Mutational analysis of a nanobody designed against a dinitrogenase cofactor biosynthesis protein

The target is a dinitrogenase iron-molybdenum cofactor biosynthesis domain-containing protein from Clostridiales Family XVII, Incertae Sedis.

Target sequence: MDRVVCIPVDAQGQVDARWGRAARVALATVDSHQITSWNEVDVHWDTLHDEDGEGRHHARVAKFLMDNQVTDVAANHMGPGMARMLESMRLRTHLGVDGNAREVVERLAAKF

Starting nanobody, numbered sequentially along the chain: EVQLQASGGGFVQPGGSLRLSCAASGSTRIPDVVGWFRQAPGKEREFVSAIIVIEGVSSYYADSVKGRFTISRDNSKNTVYLQMNSLRAEDTATYYCAPDFGEYNPGDYDYWGQGTQVTVSS

The predicted pose of the binder on its target:
């Protein structure tokens, strides 16, 4: 099966350092080392986080990832609880990324 | 944060069925999010199933259990159930339930409690 990468993006297409509080993410489908689709979704995790407890916030993120059949998450940083959650869901995490989000995903796709 | 208790495990032959229960202790209401996890000896804990009541009710399953396990929620009994059918030897594990995806508290074992043992053997 192809890979689906979720990456937080800001309004300028750059990686948003705030994985758990991102307002917007991109969903990129990767096939044969190339991005075949790129869709950005307003998730509003920044405002919804303030209204939820930590566990409910993580569940909202998990629900989004499952509903979109995400296989990989790319982010600059995330807390250990979030990282553990993604691992238990058998998602691959790629940390330490920044800069242009599409270019990040292109580099990841080349290594898939 | 509510403490959940898993129960209903037991010894069953391959092809058999069990129903696990996840109940909140010290609370009048089971959380909107309940996940089931399992851990076999020498292996890492893995996700089994989750029921999420956020903007509707959604149920999720690991690929290894799809079509065989069904998660459900009964608010009148304040309980989440995991119906396990067509059990196989590889389903042998300690099963745990949690009010999220198991990332709460350092030292996971206190958070997860003792779980409930499911043993599938010929």
């Amino acid at each position: 099966m192809d890979r689906v990468v979720c990456i937080p993006v800001d309004a300028q297409g750059q990686v948003d350092a705030r994985w758990g509080r991102a307002a917007r993410v991109a969903l990129a489908t990767v096939d044969s080392h190339q991005i075949t689709s790129w869709n950005e979704v307003d998730v509003h995790w920044d405002t919804l986080h303030d209204e939820d407890g930590e566990g409910r916030h993580h569940a909202r993120v998990a629900k989004f990832l499952m509903d979109n059949q995400v296989t990989d998450v790319a982010a600059n940083h995330m807390g250990p609880g979030m990282a553990r959650m993604l691992e238990s869901m058998r998602l691959r995490t790629h940390l330490g990324v920044d800069g242009n989000a599409r270019e990040v995903v292109e580099r990841l796709a080349a290594k898939f | 944060e509510v403490q959940l208790q898993a129960s209903g495990g037991g010894f069953v032959q391959p092809g058999g069925s069990l129903r696990l229960s996840c109940a909140a202790s010290g609370s009048t209401r089971i959380p909107d999010v309940v996940g089931w996890f399992r851990q076999a000896p020498g292996k890492e804990r893995e996700f089994v199933s989750a029921i999420i009541v956020i903007e509707g009710v959604s149920s999720y399953y690991a690929d290894s259990v799809k079509g065989r396990f069904t998660i459900s929620r009964d608010n009148s009994k304040n309980t989440v159930y995991l119906q396990m059918n067509s059990l196989r030897a590889e389903d042998t594990a300690t099963y745990y339930c949690a009010p999220d995806f198991g990332e709460y508290n350092p030292g996971d074992y206190d958070y997860w409690g003792q779980g409930t043992q499911v043993t599938v053997s010929s």

All structures and outcomes here are computed predictions, and none is measured in an assay.

1. The first mutant carries Glu55Asp and Ser58Asp in the binder's CDR2 and Gly102Glu in CDR3. In the starting baseline, Glu55 forms a salt bridge with target Arg60, while Ser58 and Gly102 graze target Lys63 and Arg84, respectively. With these mutations, the predicted complex is far weaker. No reliable pose emerges, so simply placing acids near basic target residues appears insufficient.

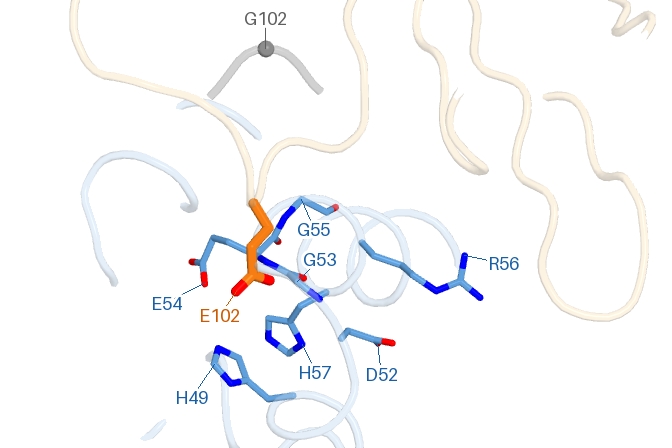
Gly102Glu overlaid on the baseline pose near target Glu54, Gly55 and Arg56, with the old side chain gray, the new one orange and target residues blue. Throughout, dashed lines are the polar contacts of just the one model drawn; the text goes by what most predictions agree on, which may be fewer bonds.

2. Val33Asn changes a CDR1 residue resting on target Ala59, and Glu55Gly and Gly102Phe accompany it. Predicted affinity falls relative to the baseline. Phe102 packs against target His58, Ala59, Ala62 and Met85, but the pose shifts, the Arg60 salt bridge disappears and binder Glu103 loses its hydrogen bond to target His58. The added bulk may displace the loop.

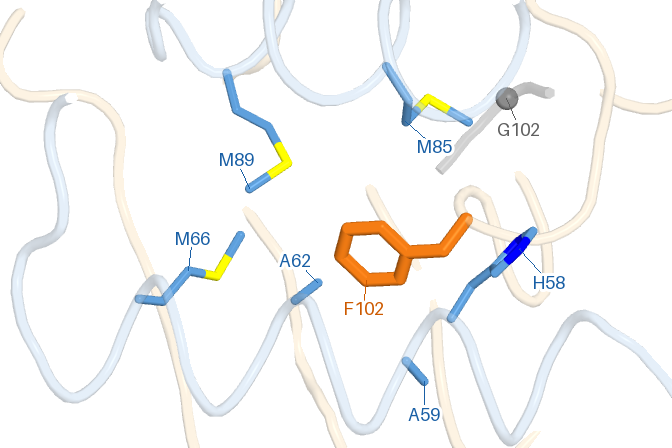
Gly102Phe beside target His58, Ala59 and Met85, with the old binder overlaid on the new pose.

3. Ile52Leu, Ile54Lys and Phe101Val alter three hydrophobic contacts. Ile52 lies against target Lys63, Ile54 against target Ala59 and Arg60, and Phe101 against target Ala59, Ala62, Met66 and Met85. The modelled complex is greatly destabilized. Its arrangement is uncertain, though a lysine facing Arg60 is a plausible liability.

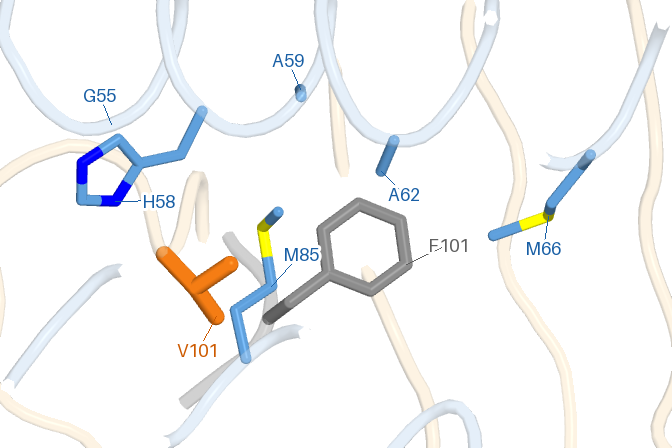
Phe101Val overlaid on the baseline pose near target Ala59, Ala62 and Met85.

4. Val53Pro replaces a CDR2 residue that brushes target Arg56, while Asp100Asn and Asp108Asn neutralize CDR3 residues without lasting target contacts. The predicted result is a large setback. The binder cannot be placed with confidence, and the old contacts do not explain why, although proline could distort CDR2.

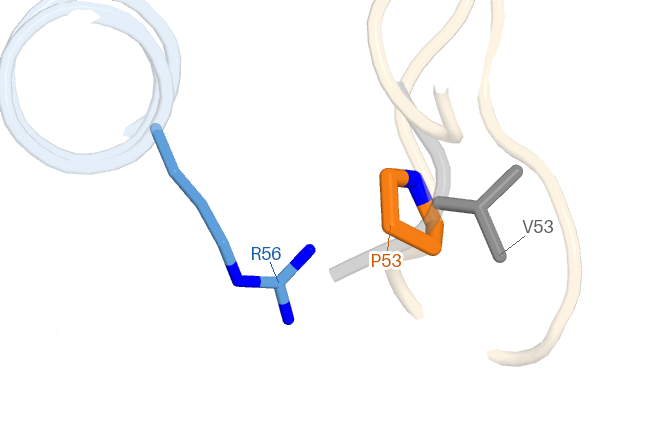
Val53Pro overlaid on the baseline pose near target Arg56.

5. Glu55Asp and Gly102Ile are combined with Glu103Arg. Glu103 hydrogen-bonds to target His58 and packs against it, Gly81 and Met85. When these mutations are introduced, the complex is predicted to be weaker. Asp55 keeps the salt bridge and Ile102 reaches target His58 and Met85, but Arg103 only skims target Arg84. Lost contacts and like charges at position 103 may outweigh the new packing.

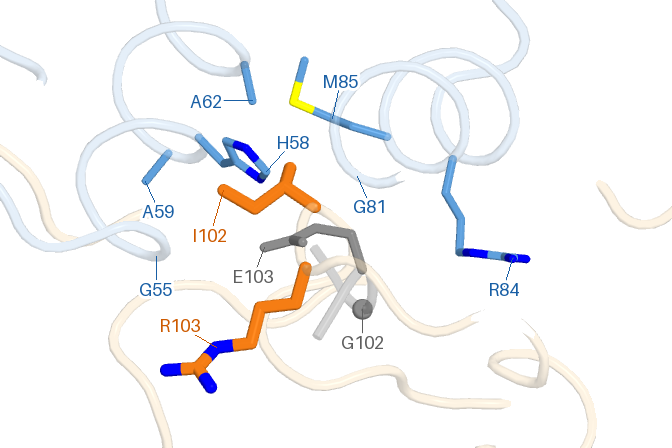
Glu103Arg and Gly102Ile near target His58, Arg84 and Met85.

6. Ile52Asn alone makes the side chain against target Lys63 polar. Predicted affinity drops far below the baseline. No dependable pose remains, suggesting that position 52 needs a nonpolar surface, perhaps to cover the lysine's hydrocarbon stem.

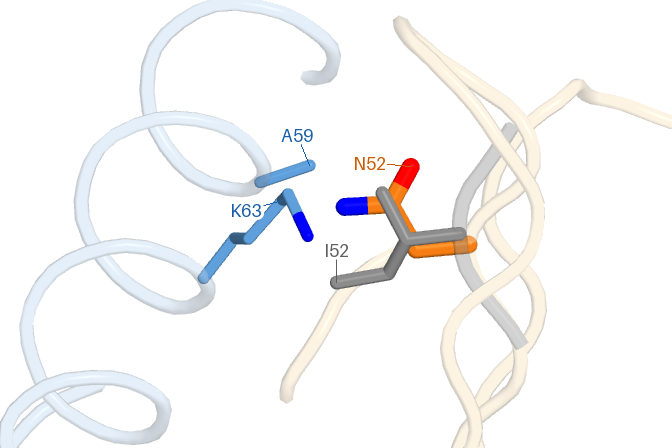
Ile52Asn near target Ala59 and Lys63.

7. Ile52Leu, Ile54Met and Ser58Phe change the CDR2 residues facing target Ala59, Arg60 and Lys63. In the model, the complex is strongly destabilized. The binder finds no clear position even though all three replacements are hydrophobic, so shape probably matters too.

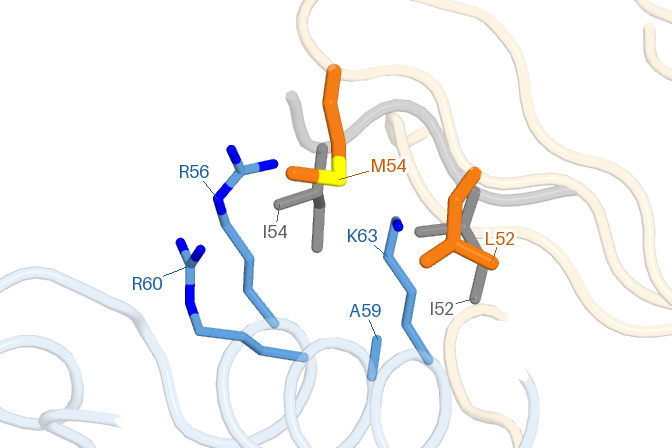
Ile54Met and Ile52Leu overlaid on the baseline pose near target Arg60 and Lys63.

8. Ile52Tyr enlarges the contact with target Lys63, while Phe101Asp and Glu103Val replace two residues packed against target Met85. The prediction is a severe setback. The pose is unresolved, and a carboxylate among the target's alanines and methionines is one likely cost.

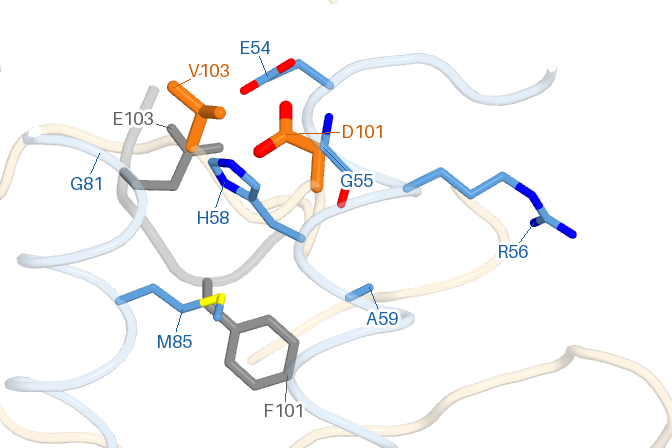
Glu103Val and Phe101Asp overlaid on the baseline pose near target His58, Ala59 and Met85.

9. Val33Asn is now made alone, at the CDR1 contact with target Ala59. The predicted complex is tighter, and this mutant becomes the baseline. Asn33 still rests on Ala59, and binder Ile54 gains target Lys63. However, binder Asp32 and Glu55 lose their salt bridges to target Arg56 and Arg60, and Glu103 loses its hydrogen bond, so the contacts do not readily explain the gain. The loss in mutant 2 probably arose from its other mutations.

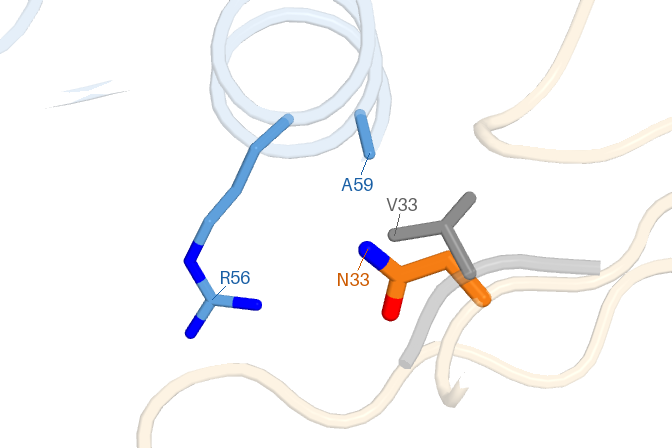
Val33Asn near target Arg56 and Ala59.

10. Asn33Thr revisits the contact with target Ala59, Glu103Pro replaces a residue now only grazing target Arg84, and Asn105Asp changes one with no stable contact. Computed affinity decreases relative to the baseline. These positions make much the same contacts, while binder Asp32 regains target Arg56 and Ser58 hydrogen-bonds to target Lys63. The contacts leave the decline unexplained, though proline may constrain CDR3.

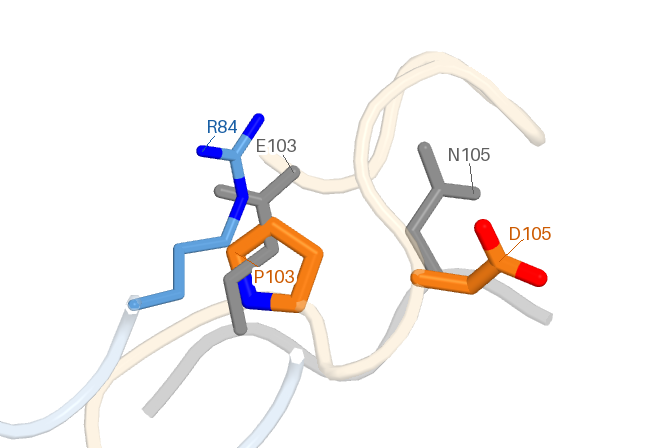
Glu103Pro and Asn105Asp near target Arg84.

11. Ile54Arg replaces a side chain now touching target Arg56, Ala59, Arg60 and Lys63. The modelled complex is greatly destabilized. No credible pose is found, and repulsion from three basic neighbours is a likely cause, consistent with the lysine in mutant 3.

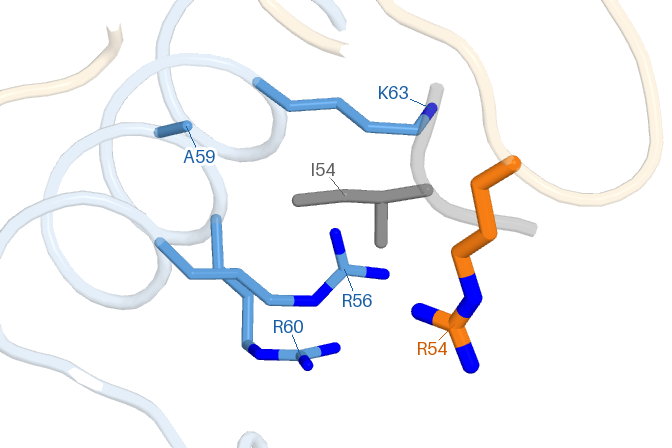
Ile54Arg overlaid on the baseline pose near target Arg56, Arg60 and Lys63.

12. Ile52Lys puts a positive charge at the contact with target Lys63. This is predicted to be a major setback. The binder has no settled placement, and because neutral asparagine fared similarly, lost hydrophobic packing may matter as much as repulsion.

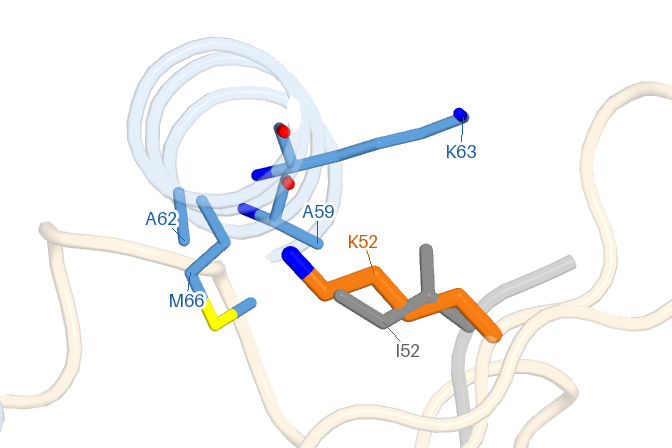
Ile52Lys overlaid on the baseline pose near target Lys63 and Met66.

13. Ile52Phe and Ser58Thr enlarge two residues beside target Lys63, and Asp100Asn changes one that now lies against target Gly55. With these mutations, the predicted complex is much weaker. The pose is again uncertain. An aromatic ring may be too large for position 52, although neither this mutant nor mutant 8 isolates that effect.

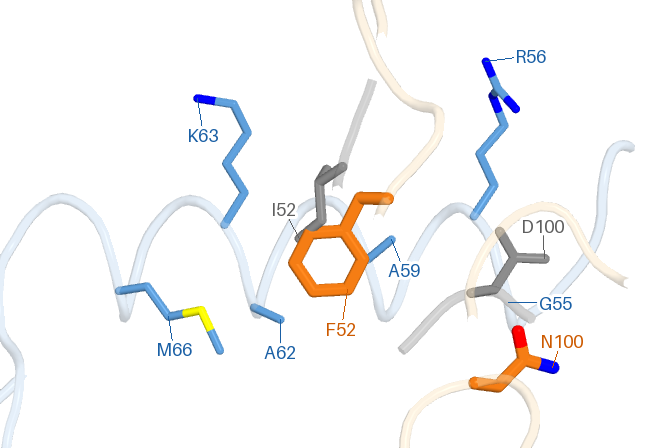
Ile52Phe and Asp100Asn near target Gly55, Ala59 and Lys63.

14. Val53Ser changes the light contact with target Arg56, while Asn105Asp and Pro106Arg alter CDR3 residues with no persistent contacts. Predicted affinity rises, and all three mutations enter the baseline. Ser53 still brushes Arg56 and Arg106 remains free of the target, but Asp105 hydrogen-bonds to the backbone of target Gly81. Asp105 made no such bond in mutant 10, so the gain may depend on a loop shape set by the combination.

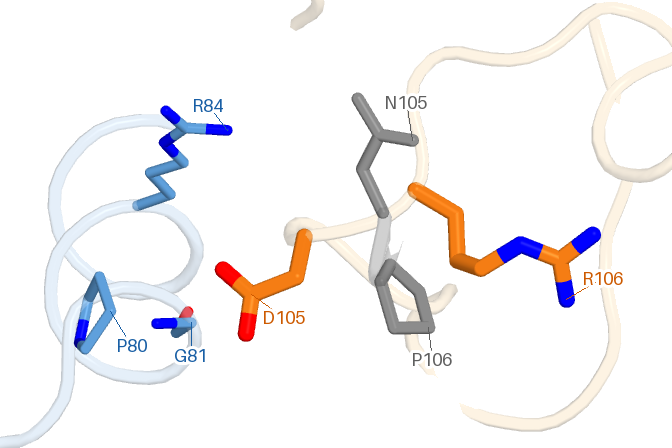
Asn105Asp and Pro106Arg near target Pro80, Gly81 and Arg84.

15. Ser58Lys, next to target Lys63, is combined with Phe101Tyr and Tyr104Arg. Phe101 now also reaches target Met89, while Tyr104 packs on target Arg84, Met85 and Ser88 and hydrogen-bonds to Arg84 and Ser88. The computed complex is severely destabilized. No trustworthy pose results, possibly because two new positive charges face basic residues and a hydroxyl enters a nonpolar patch.

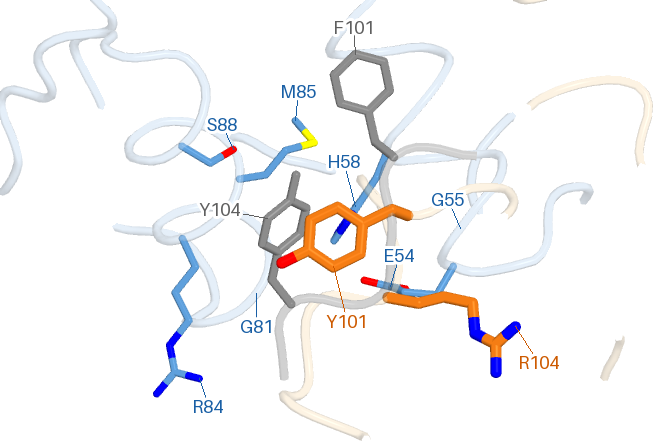
Phe101Tyr and Tyr104Arg overlaid on the baseline pose near target Arg84, Met85 and Ser88.

16. Asp100Ala shortens a residue now against target Gly55, Arg56 and Ala59, while Phe101Ser and Tyr104Glu remove both rings from target Met85. The predicted outcome is a large setback. The binder cannot be located reliably, probably because so much nonpolar surface is lost.

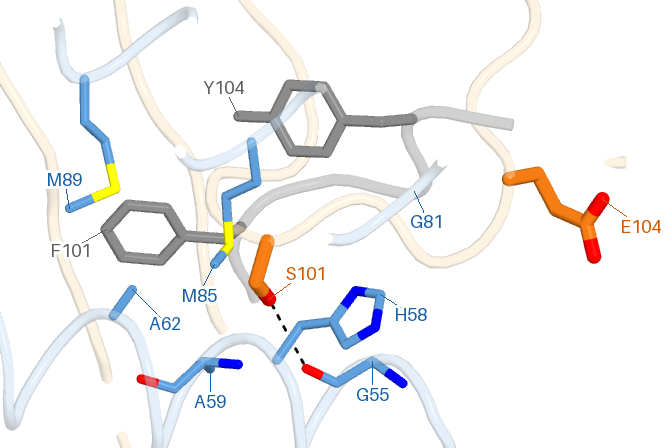
Phe101Ser and Tyr104Glu near target Ala62, Met85 and Met89.

17. Ile52Arg offers a long, basic side chain in place of the one against target Lys63. When it is introduced, the predicted complex is far weaker. As with asparagine and lysine, no convincing pose forms, reinforcing the inference that this site favours a hydrophobic residue.

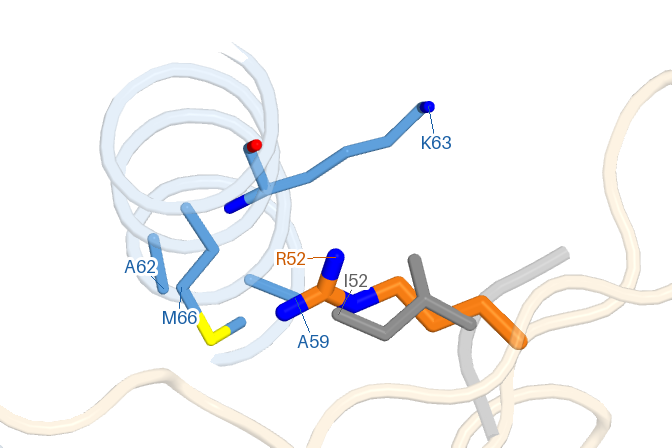
Ile52Arg overlaid on the baseline pose near target Lys63 and Met66.

18. Ile52Leu, Asp100Asn and Phe101Ile change the contacts with target Lys63, the Gly55 region and the alanine and methionine patch, respectively. Predicted affinity increases, and the mutant becomes the baseline. Leu52 keeps Lys63, Asn100 keeps Gly55 and Ala59, and Ile101 keeps Ala59, Ala62 and Met85 while releasing Met66 and Met89. Binder Glu103 gains a salt bridge to target Arg84. A smaller residue at 101 may let CDR3 settle, but no single mutation can be credited. Leu52 and Asn100 each appeared in earlier unfavourable mutants, so their context evidently matters.

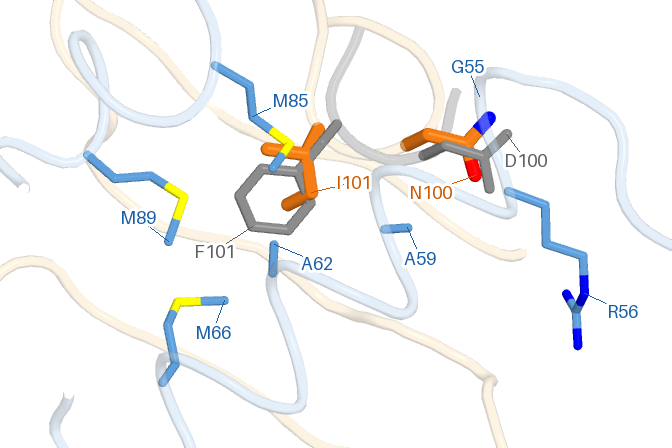
Phe101Ile and Asp100Asn near target Gly55, Ala59 and Met85.

Mutant 18 is the best design overall, carrying Val33Asn, Ile52Leu, Val53Ser, Asp100Asn, Phe101Ile, Asn105Asp and Pro106Arg. It is predicted to bind far better than the start, with moderate confidence in the modelled interface.

Final sequence: EVQLQASGGGFVQPGGSLRLSCAASGSTRIPDNVGWFRQAPGKEREFVSAILSIEGVSSYYADSVKGRFTISRDNSKNTVYLQMNSLRAEDTATYYCAPNIGEYDRGDYDYWGQGTQVTVSS

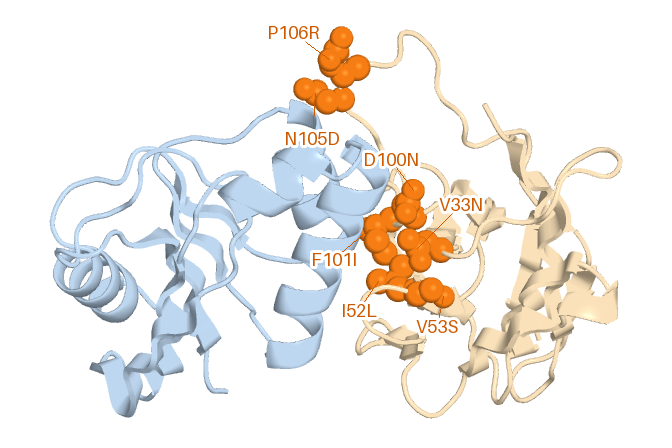
The final complex, with the target pale blue, the binder pale orange and side chains that differ from the start as orange spheres.

Against this largely helical site, the predictions favour aliphatic binder residues at three positions: leucine or isoleucine at 52 against target Lys63, isoleucine at 54 across target Ala59, Arg60 and Lys63, and isoleucine (or the original phenylalanine) at 101 on target Ala59, Ala62 and Met85. Around them, binder Glu55 and Glu103 pair with target Arg60 and Arg84. The unmutated framework also contributes, with Phe47 and Tyr60 covering target Met66, Tyr60 hydrogen-bonding to target Lys63 and Asp67, and Glu46 pairing with target Arg90. Asparagine is favoured over valine at binder position 33, for reasons that remain unclear.

The predictions most clearly disfavour polar or basic residues at binder position 52 and positive charge at 54. Evidence from combined mutations also argues, less firmly, against aromatics at 52, polar groups at 101, bulk at 102 and replacement of Glu103 or Tyr104.